# Binding a plant UFD1 domain, mutation by mutation

A phenylalanine sits in a loop of the target, offering a partner both an aromatic ring and a backbone to hydrogen-bond with. The target is a flowering-plant protein containing the N-terminal subdomain 1 of ubiquitin fusion degradation protein UFD1, and the binder is a 94-residue miniprotein. All structures and outcomes here come from prediction, with no affinity ever measured.

Target sequence: MDFELRSAREKLEREQRERMQRAKAKADRERRAKAEAARRRDALEASNRERRLDAARAQEEADQKMEEVMQLGKGISFSHMFEALRYDGPGDKIKLPPSSFKDLSDQGALDKGPMYFRLSKVRDRVPGTSPDQDAEEATCCGVLEFTAREGSAQLPSHVWNNLFQSDIPDVPLIEVSIS

Starting binder: GRLRVIVDFAGGEELLRFVDARIERERERDSVTLEAESGNRAFALDATRDSIDIRMRINGFRAAQRVEDAEEAFDELRSALRNSPEIRVNALSN

Predicted starting complex, target first:
Amino acid sequence: MDFELRSAREKLEREQRERMQRAKAKADRERRAKAEAARRRDALEASNRERRLDAARAQEEADQKMEEVMQLGKGISFSHMFEALRYDGPGDKIKLPPSSFKDLSDQGALDKGPMYFRLSKVRDRVPGTSPDQDAEEATCCGVLEFTAREGSAQLPSHVWNNLFQSDIPDVPLIEVSIS
Amino acid sequence: GRLRVIVDFAGGEELLRFVDARIERERERDSVTLEAESGNRAFALDATRDSIDIRMRINGFRAAQRVEDAEEAFDELRSALRNSPEIRVNALSN
Repeated sequence: MDFELRSAREKLEREQRERMQRAKAKADRERRAKAEAARRRDALEASNRERRLDAARAQEEADQKMEEVMQLGKGISFSHMFEALRYDGPGDKIKLPPSSFKDLSDQGALDKGPMYFRLSKVRDRVPGTSPDQDAEEATCCGVLEFTAREGSAQLPSHVWNNLFQSDIPDVPLIEVSIS
Repeated sequence: GRLRVIVDFAGGEELLRFVDARIERERERDSVTLEAESGNRAFALDATRDSIDIRMRINGFRAAQRVEDAEEAFDELRSALRNSPEIRVNALSN
């Protein structure tokens, strides 16, 4: 009688342990799968953003190569396209990505004192309109720090409002060049 | 109370191995901090289980980014402090 009760209890306890092990293994697999799916989603978003920026940069690089040939022998060259993002902050200084820090450092620009940048909107040509009119609105700014996400530039409210007065697309493109 | 190392950067490969081994071992403790500077240039690294963050400064200009591994962090260190005649390194772990 006591042996039968003990045996039944031991069997039940073993089954409960096995059940808990399977539940834990299933939860661990689900957690890993969720994390991997999130990483894949984030990578796809980054790839799509980079693809948009790479296409715009390819065109801008061709135009800048032409300008650089005309400026042969100049010391500092910097002109890149970024997605413009707004941040709440005072002043007229933008944030650029770490790749811009490296680019300017390699050219010695960070050793030469204050830097000023010219910002202008990158506009798509609307079918049926006249040739690209002077729709380019430009403003000047400094740089606060190089902590922005790659492919983006962060603009304080004052600079943003100077550049984007009435139309604010979700993620507009701008050209940033050293002045 | 800090570990201070002054390294001739001409031996950057030895520094790379030292810091890489330190980061790998210290990731089990919560955080590792390394600071290196030379003249008007500075580099700082904060490594935890989840991330390696670096900060750089040249004069008044500052940059920061997250990197994937120690090799990437060392590439940025070599770039930030290249041609420096003397580099001071402090390494801390919590």

That phenylalanine is the target's F146, and the binder's strand 6 pairs with it through the backbones of R62 and A64. The binder's M56, I58, F61 and A63 cover a hydrophobic patch formed by the target's F101, L110, M115, V143 and F146. Mutations are always in the binder, and each design is compared with its parent, the best design so far.

## The strand beside F146

What does R41N+N59G+R62A do to the starting binder? Computed binding goes down sharply, and the binder has no reliable placement. In the parent, R41 on strand 4 forms a salt bridge with the target's D111, and N59 hydrogen-bonds from a loop to the backbone of the target's L110. Asparagine lacks arginine's charge and glycine has no side chain, so both links are probably lost. Alanine could still supply the backbone bond at 62, though it favors strands less.

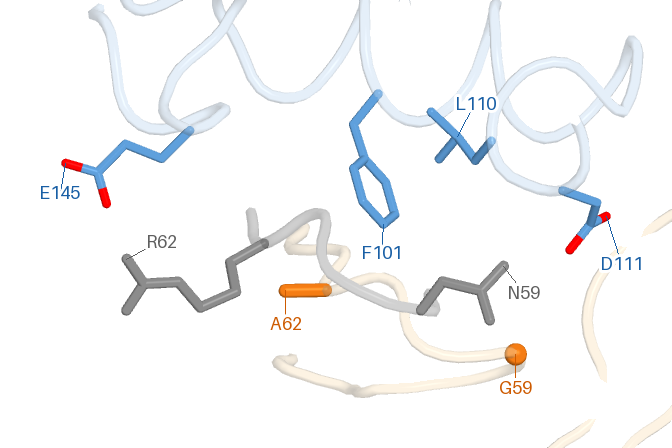
R62A and N59G, overlaid on the parent's pose near target F101, L110, D111 and E145, with old side chains gray, new ones orange and target residues blue. Throughout, dashed lines are the polar contacts of just the one model drawn; the text follows the consensus of the predictions, so the two can differ.

How does R62T+A64S+L81F fare? It outperforms the start in silico and becomes the parent. The pose shifts, but T62 and S64 keep the backbone hydrogen bonds to the target's F146. Position 81, in helix 1, has no lasting target contact before or after. Threonine suits strands and may steady the pairing, but no mutation can be credited alone.

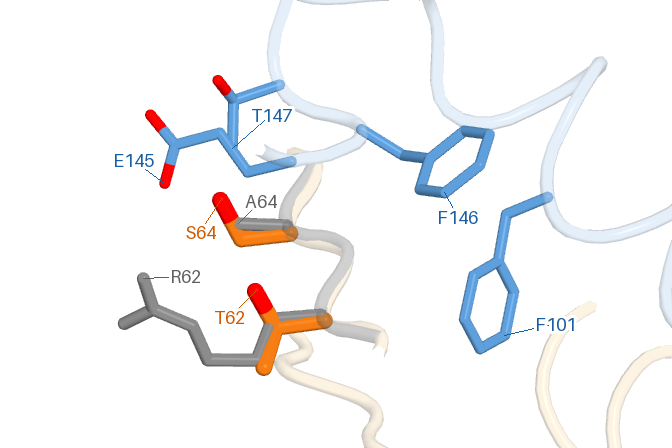
R62T and A64S beside target F101, E145, F146 and T147.

## The hydrophobic patch and its surroundings

What about R41N+F61Y+A80G? The design ranks far worse, and its pose is uncertain. The parent's F61 nestles among the target's L110, M115, V143 and F146, where tyrosine's hydroxyl may be hard to accommodate. In helix 1, A80 rests against the target's F101 and bonds through its backbone to S105; glycine removes the methyl group and tends to loosen helices. The charge that pairs with D111 is also gone again.

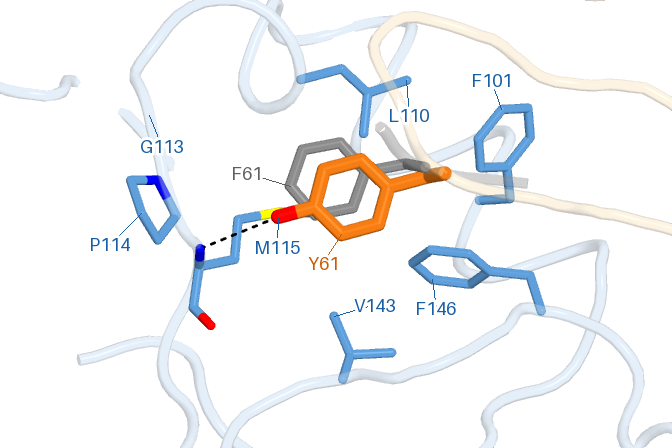
F61Y among target F101, L110, G113, P114, M115, V143 and F146.

Where does F61L+T62R+E76F land? It is predicted to bind more weakly. In a shifted pose, the smaller L61 touches only the target's F146, giving up L110, M115 and V143, and the binder's A63 loses F146. R62 keeps the backbone bond. On helix 1, F76 leans on the target's P98 and K102, where E76 only grazed K102, and S79 gains a hydrogen bond to D106. These gains apparently cannot offset a less well filled patch.

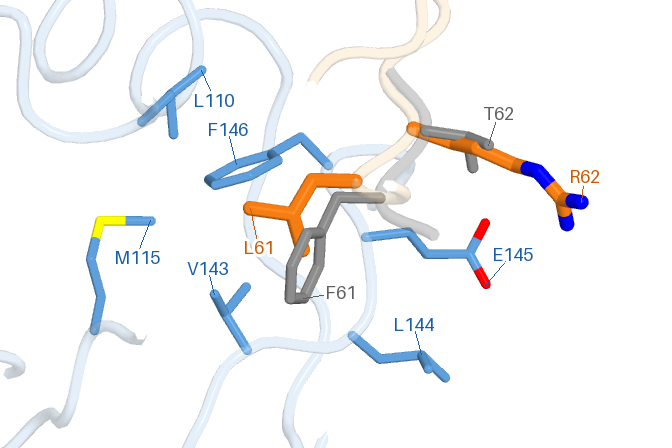
F61L and T62R, with the parent overlaid on the new pose, near target L110, M115, V143, L144, E145 and F146.

And I58M+F61M+A63Q, on strands 5 and 6? This design underperforms badly in silico, leaving no dependable pose. In the parent, I58 covers the target's F101 and L110, while A63 fits against F101 and F146. Flexible methionines replace a branched side chain and a flat ring, and glutamine brings a larger, polar group to a greasy spot. The close fit probably suffers.

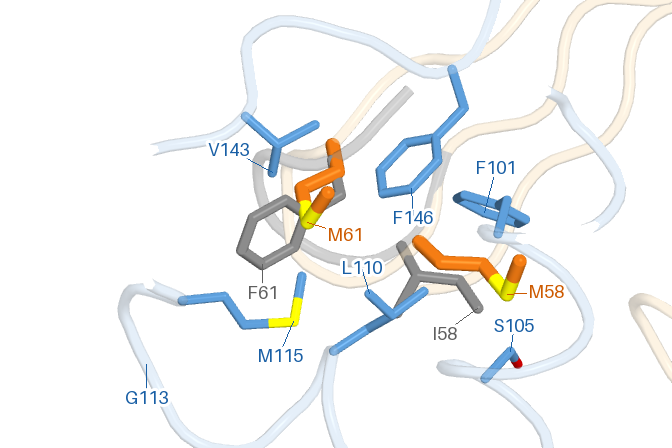
F61M and I58M, overlaid on the parent's pose, near target F101, S105, L110, G113, M115, V143 and F146.

What comes of V32E+G60D+N90T, in strand 3, a loop and strand 7? Computed binding goes up, and this design takes over as parent. None of these positions touches the target consistently, before or after, so their contacts do not explain the gain. An indirect effect is possible, since D60 lies between N59 and F61 and is less flexible than glycine.

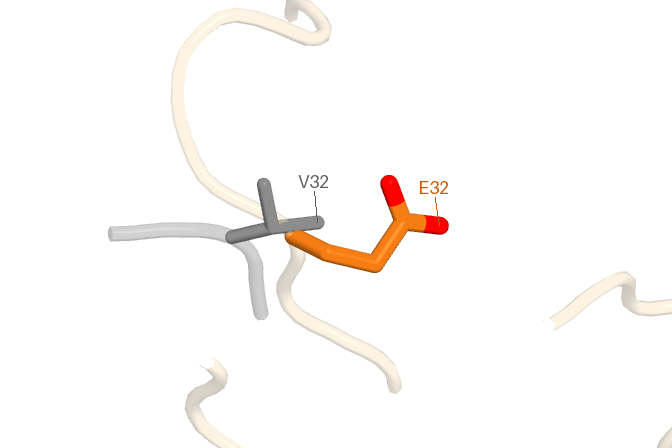
V32E, with no target residue close enough to draw.

How does the new parent respond to F61I+S79Q+A80E? The design is predicted to bind much more weakly, with no clear docking position. Isoleucine is hydrophobic but lacks the reach of the F61 ring. S79 only brushes the target's K102 and D106, whereas A80 lies against F101, where a bulkier, charged glutamate is likely to fit poorly.

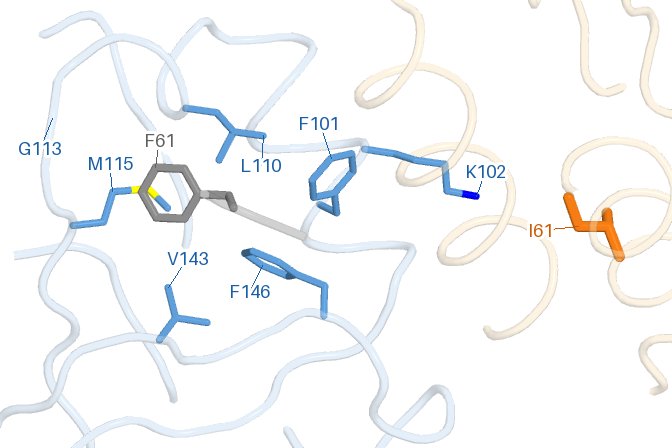
F61I, overlaid on the parent's pose, near target F101, K102, L110, G113, M115, V143 and F146.

## The rim around D106

What is the effect of R17E+E28D+N83R? The design ranks worse. Position 17, on strand 2, and position 28, in a loop, stay clear of the target. The parent's N83 hydrogen-bonds to the backbone of the target's D106, but R83 finds no regular partner. The binder's E76 loses the salt bridge it makes with K102 in this parent, and A80 loses F101 and S105. New contacts, from the binder's F9 to P98 and E14 to K102 and S105, evidently do not compensate.

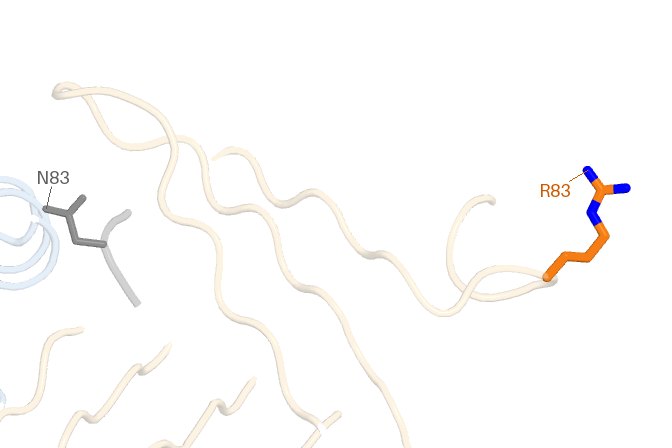
N83R, with the parent overlaid on the new pose and no target residue close enough to draw.

What happens with R41D+R82M+N83Y? Computed binding falls steeply, and the pose cannot be trusted. The parent's R41 and R82 form salt bridges with the target's D111 and D106. Aspartate at 41 would face a like charge, and methionine at 82 has no charge to offer. Tyrosine is probably too long to reproduce the hydrogen bond made by N83.

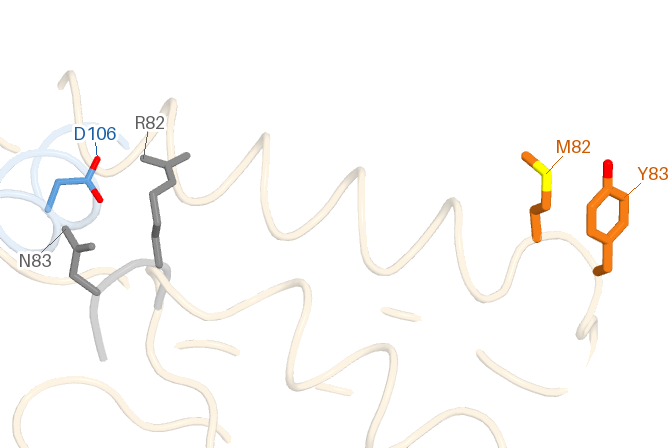
N83Y and R82M, overlaid on the parent's pose, beside target D106.

And R17E+S51G+N83R? It underperforms the parent in silico. Neither 17 nor loop position 51 engages the target, and R83 again gives up the bond to the D106 backbone. The binder's F9 gains P98 and F101, and A10 gains P98, but the N59–D111, Q65–P98 and E76–K102 contacts (binder residue first) disappear. Losing asparagine's short polar link is a plausible cause, although R17E is present both times too.

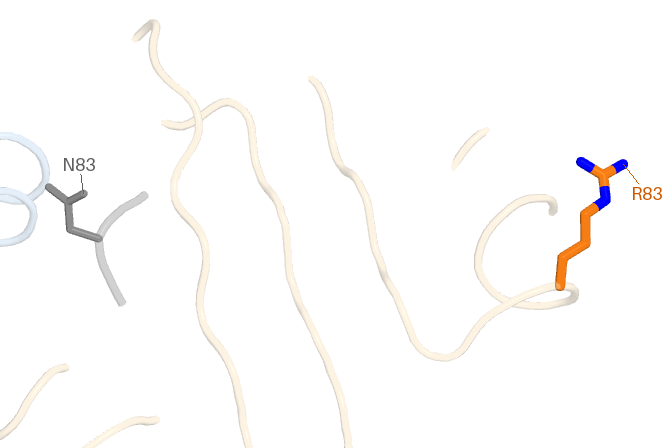
N83R in this design, with the parent overlaid on the new pose and no target residue within drawing range.

## Strand 6 and its neighbors

How does R57I+S64H+N83R compare? It ranks much worse, and no convincing complex emerges. The parent's R57, on strand 5, only skims the target's F101. S64 pairs with F146 through its backbone, which histidine could also do, though its ring may crowd the strand edge. With N83 replaced as well, the cause stays open.

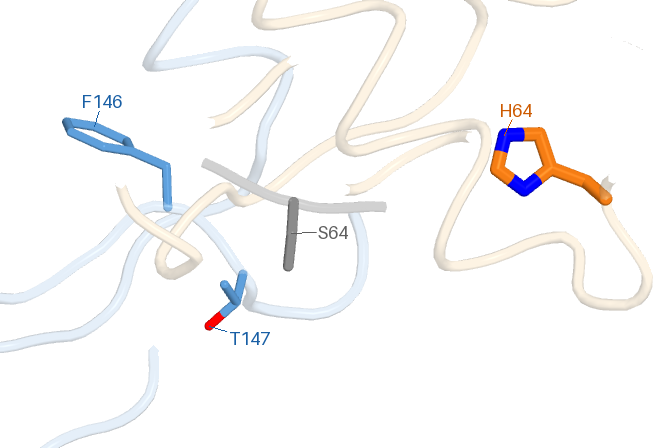
S64H, overlaid on the parent's pose, beside target F146 and T147.

What do the modest changes T62V+S64A+E68D bring? The design is predicted to bind far more weakly and has no settled pose. The parent's loop residue E68 makes no sustained target contact, while T62 and S64 bond to F146 through backbone atoms that valine and alanine also have. Both lose a hydroxyl, which may matter, yet the starting binder docks with a hydroxyl at neither position. The contacts do not account for so large a drop.

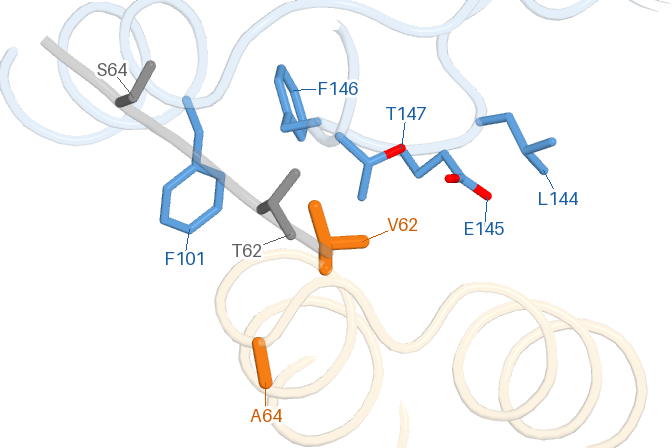
T62V and S64A near target F101, L144, E145, F146 and T147.

Where does F61Y+E76D+R82L leave the binder? Computed binding goes down a long way, and the placement is doubtful. Tyrosine again brings a hydroxyl to the hydrophobic patch. Aspartate keeps the charge of E76 but may be too short to reach the target's K102, and leucine cannot replace the salt bridge from R82 to D106.

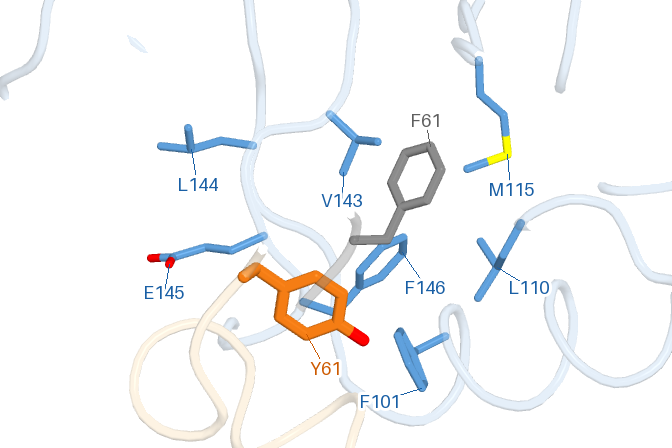
F61Y, overlaid on the parent's pose, near target F101, L110, M115, V143, L144, E145 and F146.

What about F61M+Q65G+R82M? In silico it underperforms by a wide margin, without a credible binding mode. Methionines remove both the ring at 61 and the charge facing the target's D106. The parent's Q65 lies against the target's P98, and glycine would give up that side chain while probably loosening strand 6.

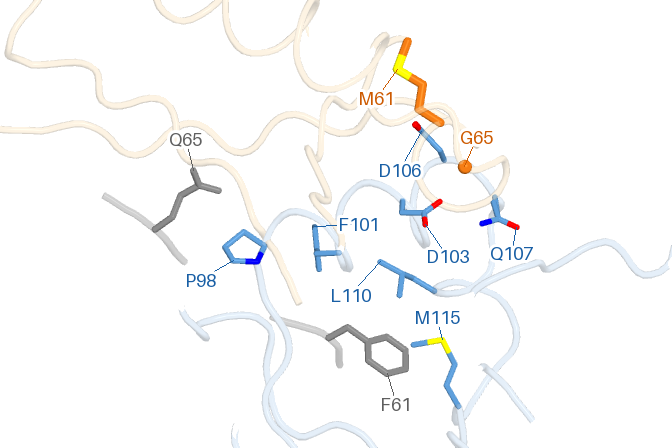
F61M and Q65G, overlaid on the parent's pose, near target P98, F101, D103, D106, Q107, L110 and M115.

How does S64E+Q65M+R82E turn out? It ranks far below the parent. The pose shifts, with E64 keeping the backbone bond to the target's F146 and M65 only glancing off P98. E82 no longer engages D106, as expected of like charges. The binder's N59, E76 and A80 also lose D111, K102 and F101, respectively. Strand pairing alone seems unable to make up for a weakened rim.

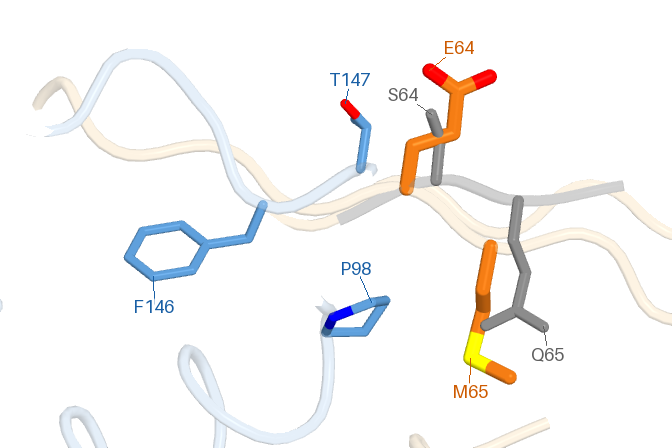
S64E and Q65M, with the parent overlaid on the new pose, near target P98, F146 and T147.

## What this target wants

The best design carries R62T+A64S+L81F and V32E+G60D+N90T. It ranks far better than the start, and its interface is predicted with confidence.

Final binder: GRLRVIVDFAGGEELLRFVDARIERERERDSETLEAESGNRAFALDATRDSIDIRMRINDFTASQRVEDAEEAFDELRSAFRNSPEIRVTALSN

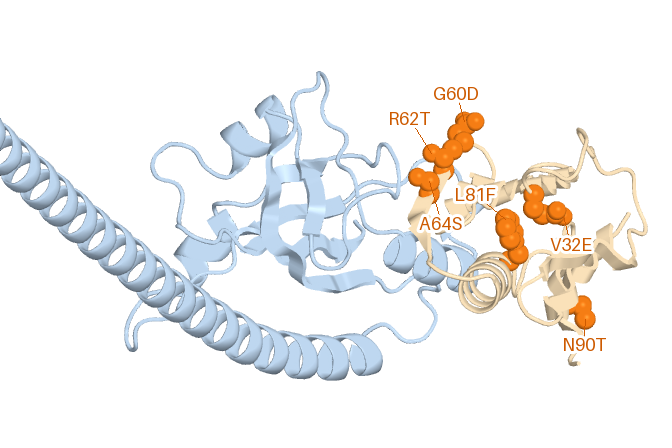
The final complex, with the target pale blue, the binder pale orange and side chains that differ from the start as orange spheres.

Since mutations always come in groups, the preference at any one position is an inference. The predictions favor a hydrophobic center, with the binder's F61 against the target's L110, M115, V143 and F146, M56 and I58 over F101, and small alanines at 63 and 80. They favor backbone pairing with F146, best with T62 and S64, and Q65 beside P98.

At the rim they favor complementary charges: the binder's R41 with D111, R82 with D106 and E76 with K102. Short polar side chains, N59 and N83, reach the backbones of the target's L110 and D106. They disfavor replacing the F61 ring, even with tyrosine or another hydrophobic residue, removing or reversing the charges at 41 and 82, and putting bulky or polar groups where the alanines meet F101.